# Fitting a minibinder to a DUF1488 protein

The surface this binder covers is a patch of short helices, strands and loops on a DUF1488 family protein from Sphingomonas gei. It is rich in acidic side chains, with an exposed phenylalanine and isoleucine among them. Every structure and binding effect described here is computed, not measured.

Target sequence: MTADQLEIDTRSVFDNIDARQVEFEAEVDGDDYQFAVQYSVLEALTGEAPDGDAEIKFNQMIDAVKDASLAALSRDSDREIIVVSENDLDQ

Starting binder: RRRRRRRRYYRRYYYYRRFLSRYGMTGETARYLDEFYRAYLANDEDALYAMHPKLQRVVRRIAAAAA

Predicted complex (target, then binder):
Amino acid sequence: MTADQLEIDTRSVFDNIDARQVEFEAEVDGDDYQFAVQYSVLEALTGEAPDGDAEIKFNQMIDAVKDASLAALSRDSDREIIVVSENDLDQ
Amino acid sequence: RRRRRRRRYYRRYYYYRRFLSRYGMTGETARYLDEFYRAYLANDEDALYAMHPKLQRVVRRIAAAAA
């Protein structure tokens, strides 16, 4: 279900501590997008709020992150950055 | 694609510059910023990639100390 539609650029992964989100770029169906996965998503997936380890949690839960990112993209693809929130986990 | 990666590193430089300036830039952090910026001007993506974990570690240390 995951992964096949969303190809992450691994060098793009960036822990934005001030914004409390992990940002990344990915290709979906031949098009490039920029995503921001909120810390609250990583907390919901792992049971612990990120504390200097947001990228670790991001990688740990990568399949769920990809699924939520695709849900967020389907919901609102017009933005410069697609914000992935807890609402996108209910998919 | 090359233009998007160029923008990526431009944004990272200004993120780091803003973050480090807010918390008091030291000689060491100024040197890391300068090294990053020189790699950006040279379009040296391998050097930028190598600098990324160093700068992220510095930012995480400062954020932890400020909390």

The 67-residue binder meets the target mainly through helices 1 and 3. Each mutant is built on the best design so far, the template, and compared with it. All swaps are in the binder.

## 1. Y49H + P53R + R60N

Y49H + P53R + R60N, all in helix 3, strongly favors predicted binding. P53 had no stable contact, whereas R53 forms a salt bridge with target E55. Removing a proline may also steady the helix. H49 rests against target R11 as the tyrosine did, and the shorter N60 keeps target G52 but lets go of target I17, which binder F19 picks up.

The new charge pair is an appealing explanation, though no swap is tested alone. All three carry forward as the new template.

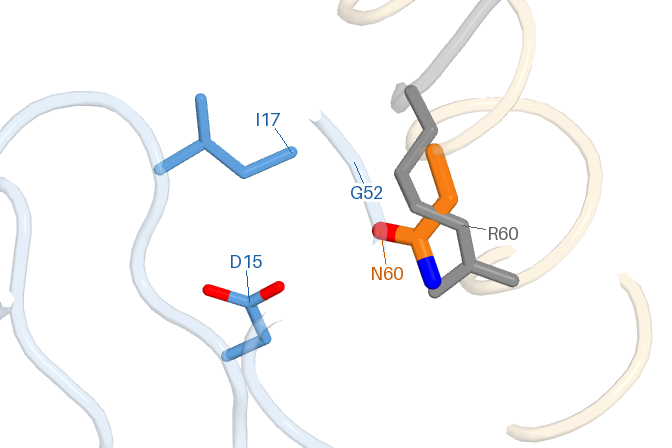
R60N near target D15, I17 and G52, with the old side chain in gray, the new one in orange and target residues in blue. Only one of the repeated predictions is pictured each time, with dashes for its possible hydrogen bonds; the discussion ignores those that don't recur across predictions.

## 2. H52F + A64R

With H52F + A64R installed, the binder is predicted to be far inferior. In helix 3, H52 only grazed target V13 and F14, and F52 now packs against F14. R64 reaches target D51, which alanine hardly met, and hydrogen-bonds to its backbone. These apparent gains don't explain the decline, and the template stays.

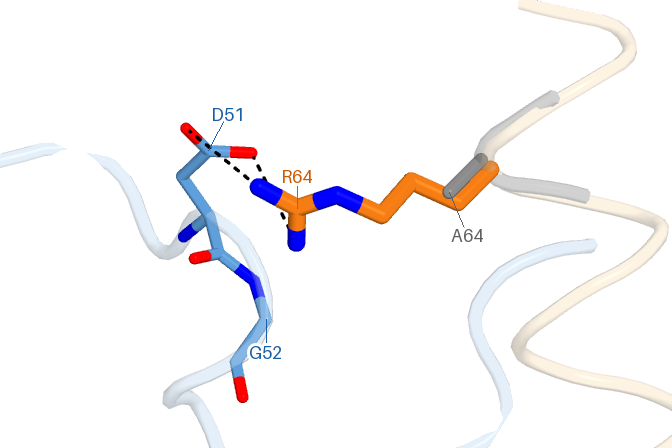
A64R beside target D51 and G52, with the old binder overlaid on the new pose.

## 3. Y16L + D46A

The Y16L + D46A mutant is predicted to bind much less strongly than the template. The complex cannot be placed reliably, so only the old contacts guide us. Y16 in helix 1 lay against target F14, and D46 in helix 3 paired with target R11. Leucine lacks the flat aromatic face and alanine lacks the charge, so either loss could matter.

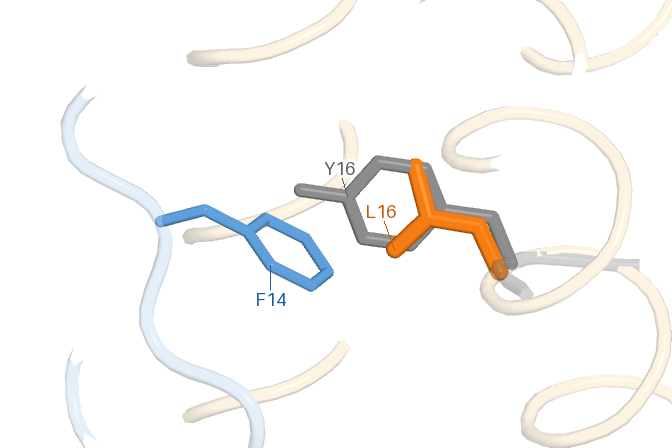
Y16L beside target F14, with the mutant overlaid on the earlier pose.

## 4. R1H + R8K

R1H + R8K strongly disfavors binding in the model. At the binder's tip, H1 loses arginine's salt bridge to target D32. In helix 1, R8 bridged target D9 and E25 while lying against S12, but K8 merely brushes S12 and E25. Binder Y16 also slips off target F14. Lysine keeps the charge, so arginine's longer reach and forked end may be what this site needs.

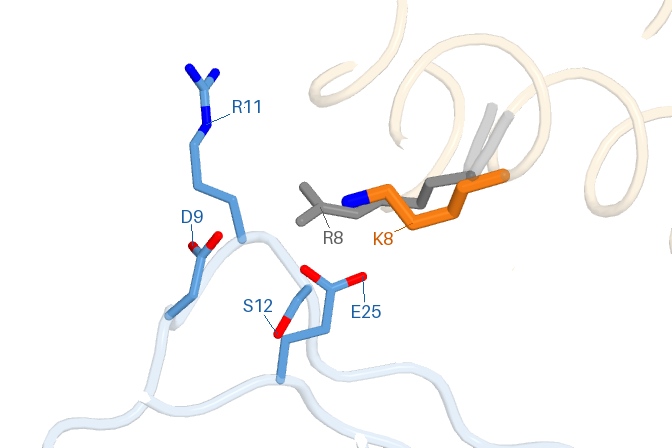
R8K among target D9, R11, S12 and E25.

## 5. R22H + A64S

With R22H + A64S, the binder is expected to be about equivalent. H22 in helix 1 gives up the salt bridge to target D18, while S64 sits closer against target D51 than alanine did. Either that bridge is worth little, as exposed charge pairs often are, or the swaps offset each other. Neither is carried forward.

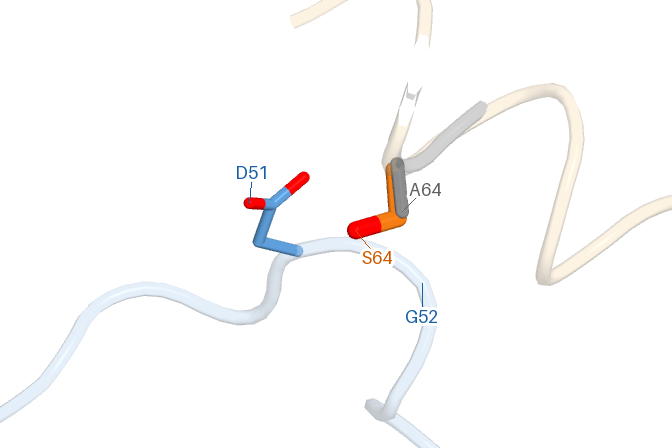
A64S next to target D51 and G52.

## 6. R1A + Y15K + F19M

The R1A + Y15K + F19M mutant is computed to bind far more weakly. Y15 in helix 1 lay across target F14, N16 and D18 and hydrogen-bonded to the backbone of I17 and D18. K15 instead pairs with target E23. M19 trades target I17 for F14, and A1 loses target D32.

The whole binder shifts, and its R8 leaves target E25 for D32. New salt bridges seem a poor substitute for the original aromatic fit.

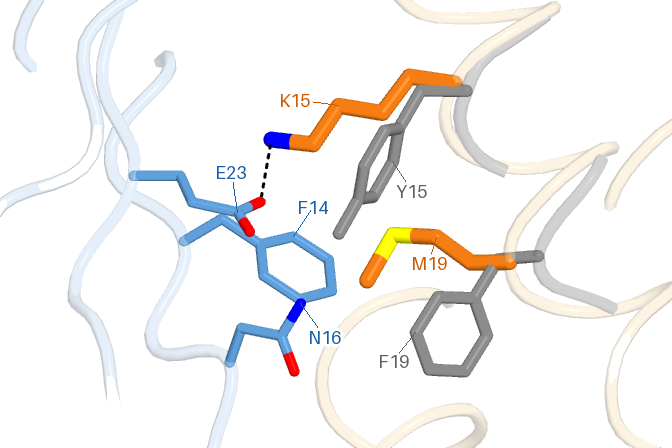
Y15K and F19M near target F14, N16 and E23, with the old binder overlaid on the new pose.

## 7. R8M + V59I

R8M + V59I weighs heavily against predicted binding. Methionine preserves the packing on target S12 but cannot form salt bridges with target D9 and E25. Binder R5 takes up D9, and I59 in helix 3 fits more closely against target I17 than valine did, yet these do not compensate. Together with mutant 4, this suggests that position 8 needs arginine.

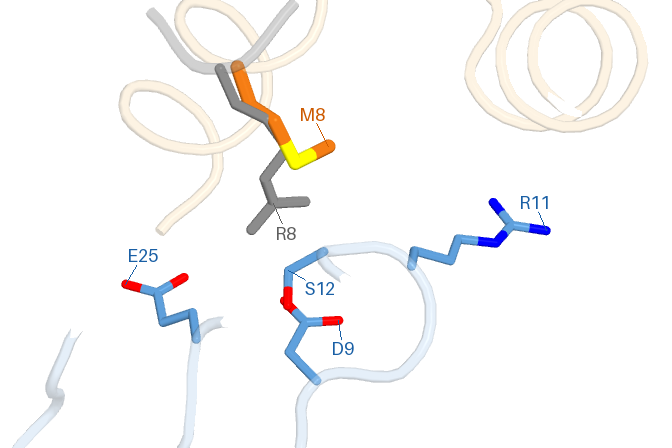
R8M among target D9, R11, S12 and E25.

## 8. R22Y + Q56Y + A64S

Carrying R22Y + Q56Y + A64S, the binder is predicted to be much poorer, and its placement becomes uncertain. Mutant 5 tolerated both A64S and the loss of R22's bridge to target D18, so suspicion falls on the new tyrosines. Q56 in helix 3 hydrogen-bonded to the backbone of target D15, and a bulky ring may be unable to reproduce that geometry.

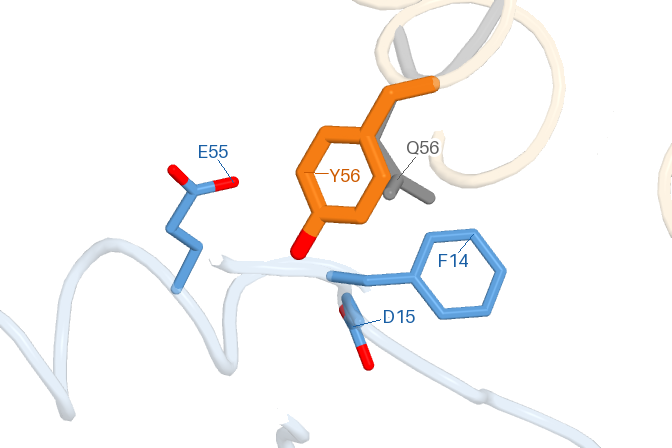
Q56Y near target F14, D15 and E55, with the mutant overlaid on the earlier pose.

## 9. Y15W + A64F

The Y15W + A64F mutant is expected to bind much less tightly than the template. No dependable binding arrangement emerges. Tryptophan is larger than tyrosine and lacks the hydroxyl, so it may not suit the backbone of target I17 and D18. Phenylalanine at 64, where alanine skimmed acidic target D51, could also contribute.

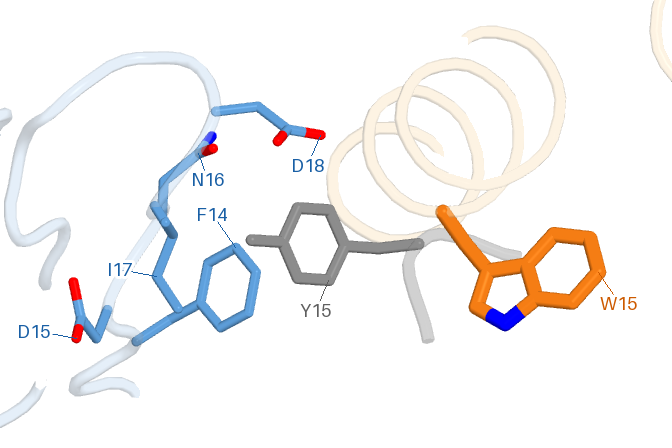
Y15W alongside target F14, D15, N16, I17 and D18.

## 10. R53M + Q56G

R53M + Q56G sharply disfavors modelled binding. M53 loses the salt bridge to target E55, and G56 loses the hydrogen bond to the backbone of target D15. Glycine may also loosen helix 3. The effect reaches helix 1, where Y15 comes away from target N16 and F19 from target I17, suggesting that the helices support each other's fit.

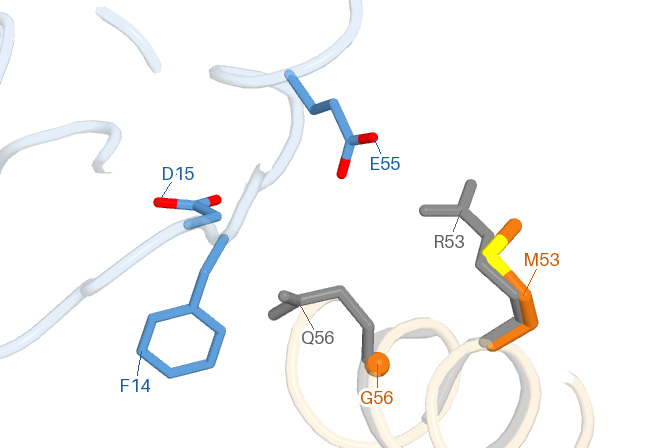
Q56G and R53M near target F14, D15 and E55.

## 11. R12I + H49Y

With R12I + H49Y in place, the prediction is a far inferior binder. I12 in helix 1 still touches target F14 but drops arginine's hydrogen bonds to the backbone of target R11 and S12. The restored Y49 packs against target R11, just as histidine did. Elsewhere, binder R8 loses target D9 and binder F19 loses target I17. The contacts don't reveal which swap is responsible.

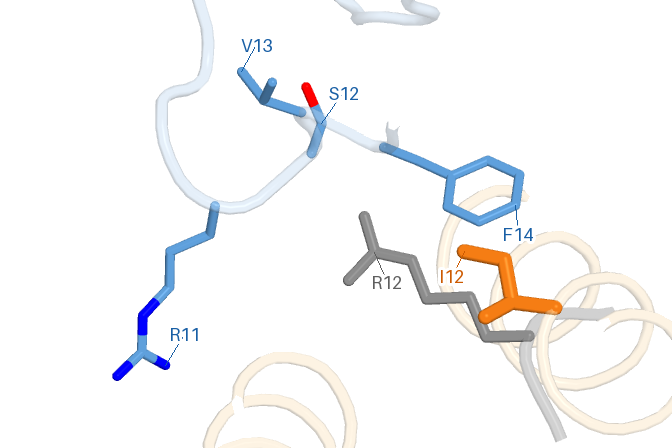
R12I beside target R11, S12, V13 and F14.

## 12. Y16F + A64R

The Y16F + A64R mutant is predicted to bind more strongly than the template. F16 keeps a ring against target F14, so the hydroxyl appears unnecessary. R64 packs against target D51, bringing positive charge to an acidic loop, and binder Y15 gains a hydrogen bond to target N16.

Both swaps enter the new template, and the credit cannot be divided. A64R also appeared in mutant 2, which makes H52F the likelier problem there.

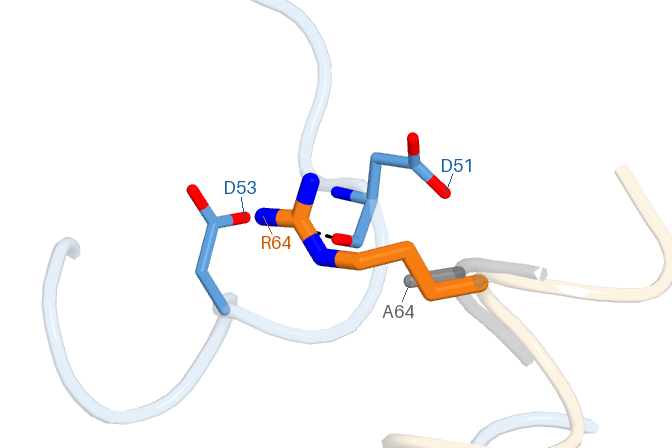
A64R near target D51 and D53.

## 13. R12N + R18S + R61E

R12N + R18S + R61E has a roughly neutral influence on predicted binding. Binder positions 18 and 61 make no lasting target contact before or after. N12 loses the backbone hydrogen bonds and only grazes target F14, while binder R8 loses target D9 and binder R11 finds target E23. Position 12's hydrogen bonds therefore look dispensable, and their loss alone is unlikely to explain mutant 11. The template stays.

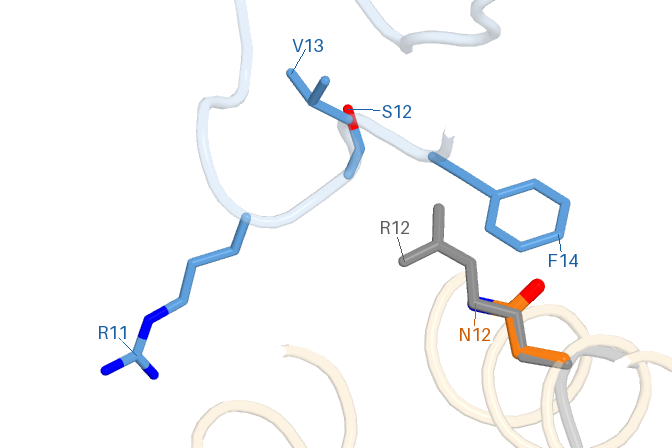
R12N beside target R11, S12, V13 and F14.

## 14. E45K + R53Y

With E45K + R53Y installed, the binder is computed to be far worse. In helix 3, E45 lay at the edge of target R11, and K45 instead pairs with target D9. Y53 abandons target E55 to pack against F14. Binder Y15 loses its hydrogen bond to target N16, and binder V59 leaves target I17. As in mutant 10, losing the E55 bridge is a plausible cause, though a lysine near target R11 may hurt too.

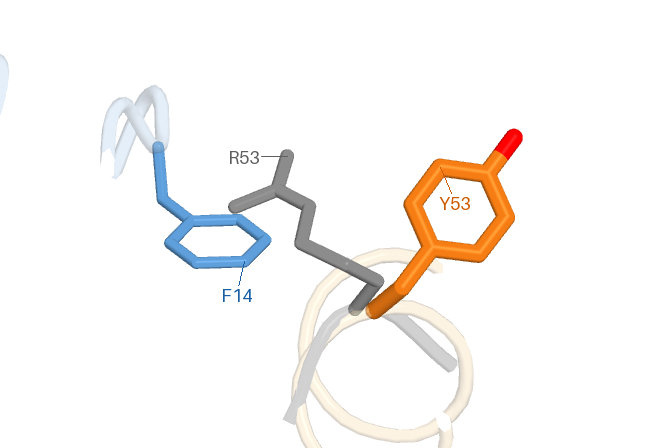
R53Y beside target F14, with the old binder overlaid on the new pose.

## 15. N60E + R64A

The N60E + R64A mutant is predicted to bind far less strongly, with no trustworthy model of the complex. N60 rested on target G52 and R64 on target D51. Earlier templates managed with alanine at 64, so glutamate is the stronger suspect: it adds negative charge near target D51 and D53 just as a positive neighbor disappears.

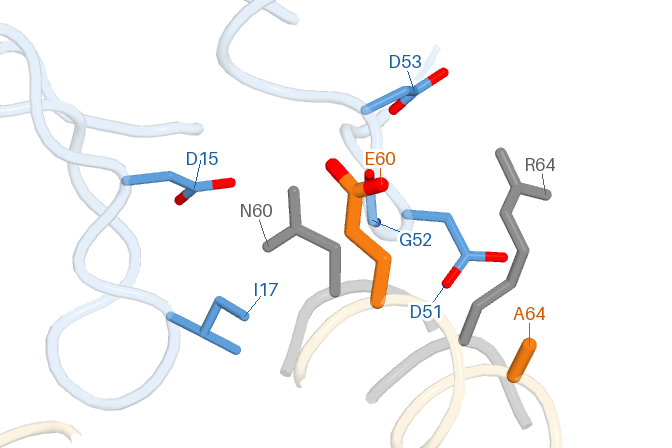
N60E and R64A near target D15, I17, D51, G52 and D53, with the mutant overlaid on the earlier pose.

## 16. R12H + E45D

R12H + E45D leaves predicted binding about the same. H12 stays against target F14 without arginine's backbone hydrogen bonds, while D45 forms a salt bridge with target R11, which glutamate only skirted. The changes may cancel, or both may be minor. The template stays.

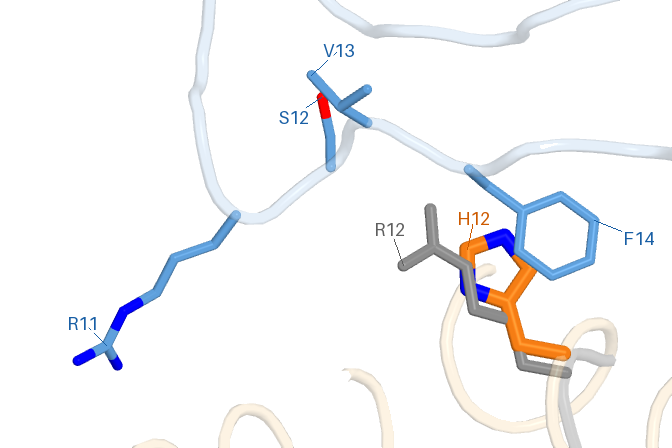
R12H beside target R11, S12, V13 and F14.

## What this target wants

The best design is mutant 12, carrying Y16F + Y49H + P53R + R60N + A64R. It is predicted to bind far better than the starting design, with a confidently modelled interface.

Final binder: RRRRRRRRYYRRYYYFRRFLSRYGMTGETARYLDEFYRAYLANDEDALHAMHRKLQRVVNRIARAAA

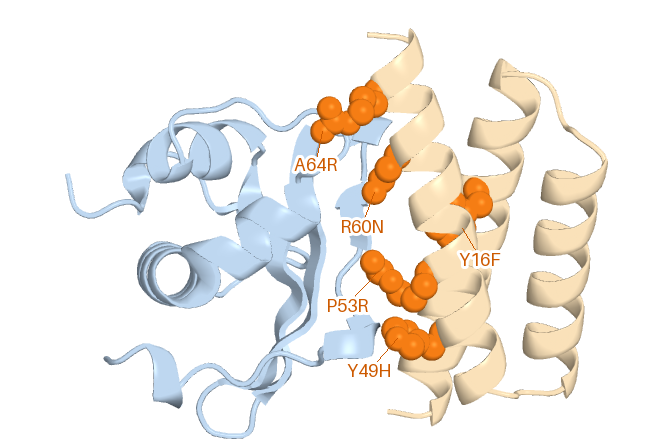
The final complex, with the target in pale blue, the binder in pale orange and side chains that differ from the start as orange spheres.

Every mutant combines swaps, so preferences at single positions are inferences. The predictions favor an aromatic center on helix 1: tyrosine at 15 for packing and hydrogen bonds along target F14 to D18, phenylalanine or tyrosine at 16 against target F14, and phenylalanine at 19 against target I17.

Around that center, they favor arginine at 8 for target D9 and E25, arginine at 53 for target E55, and aspartate at 46 for target R11. Helix 3 also does well with histidine at 49 and 52, glutamine at 56 for the target D15 backbone, and asparagine at 60 with arginine at 64 along the target D51 loop. Binder positions 12 and 22 tolerate some polar replacements, and 18 and 61 appear free to vary.

The predictions argue against replacing binder R8, Y15, R53 or Q56, adding phenylalanine at 52, or placing an acid at 60 beside the target's acidic loop.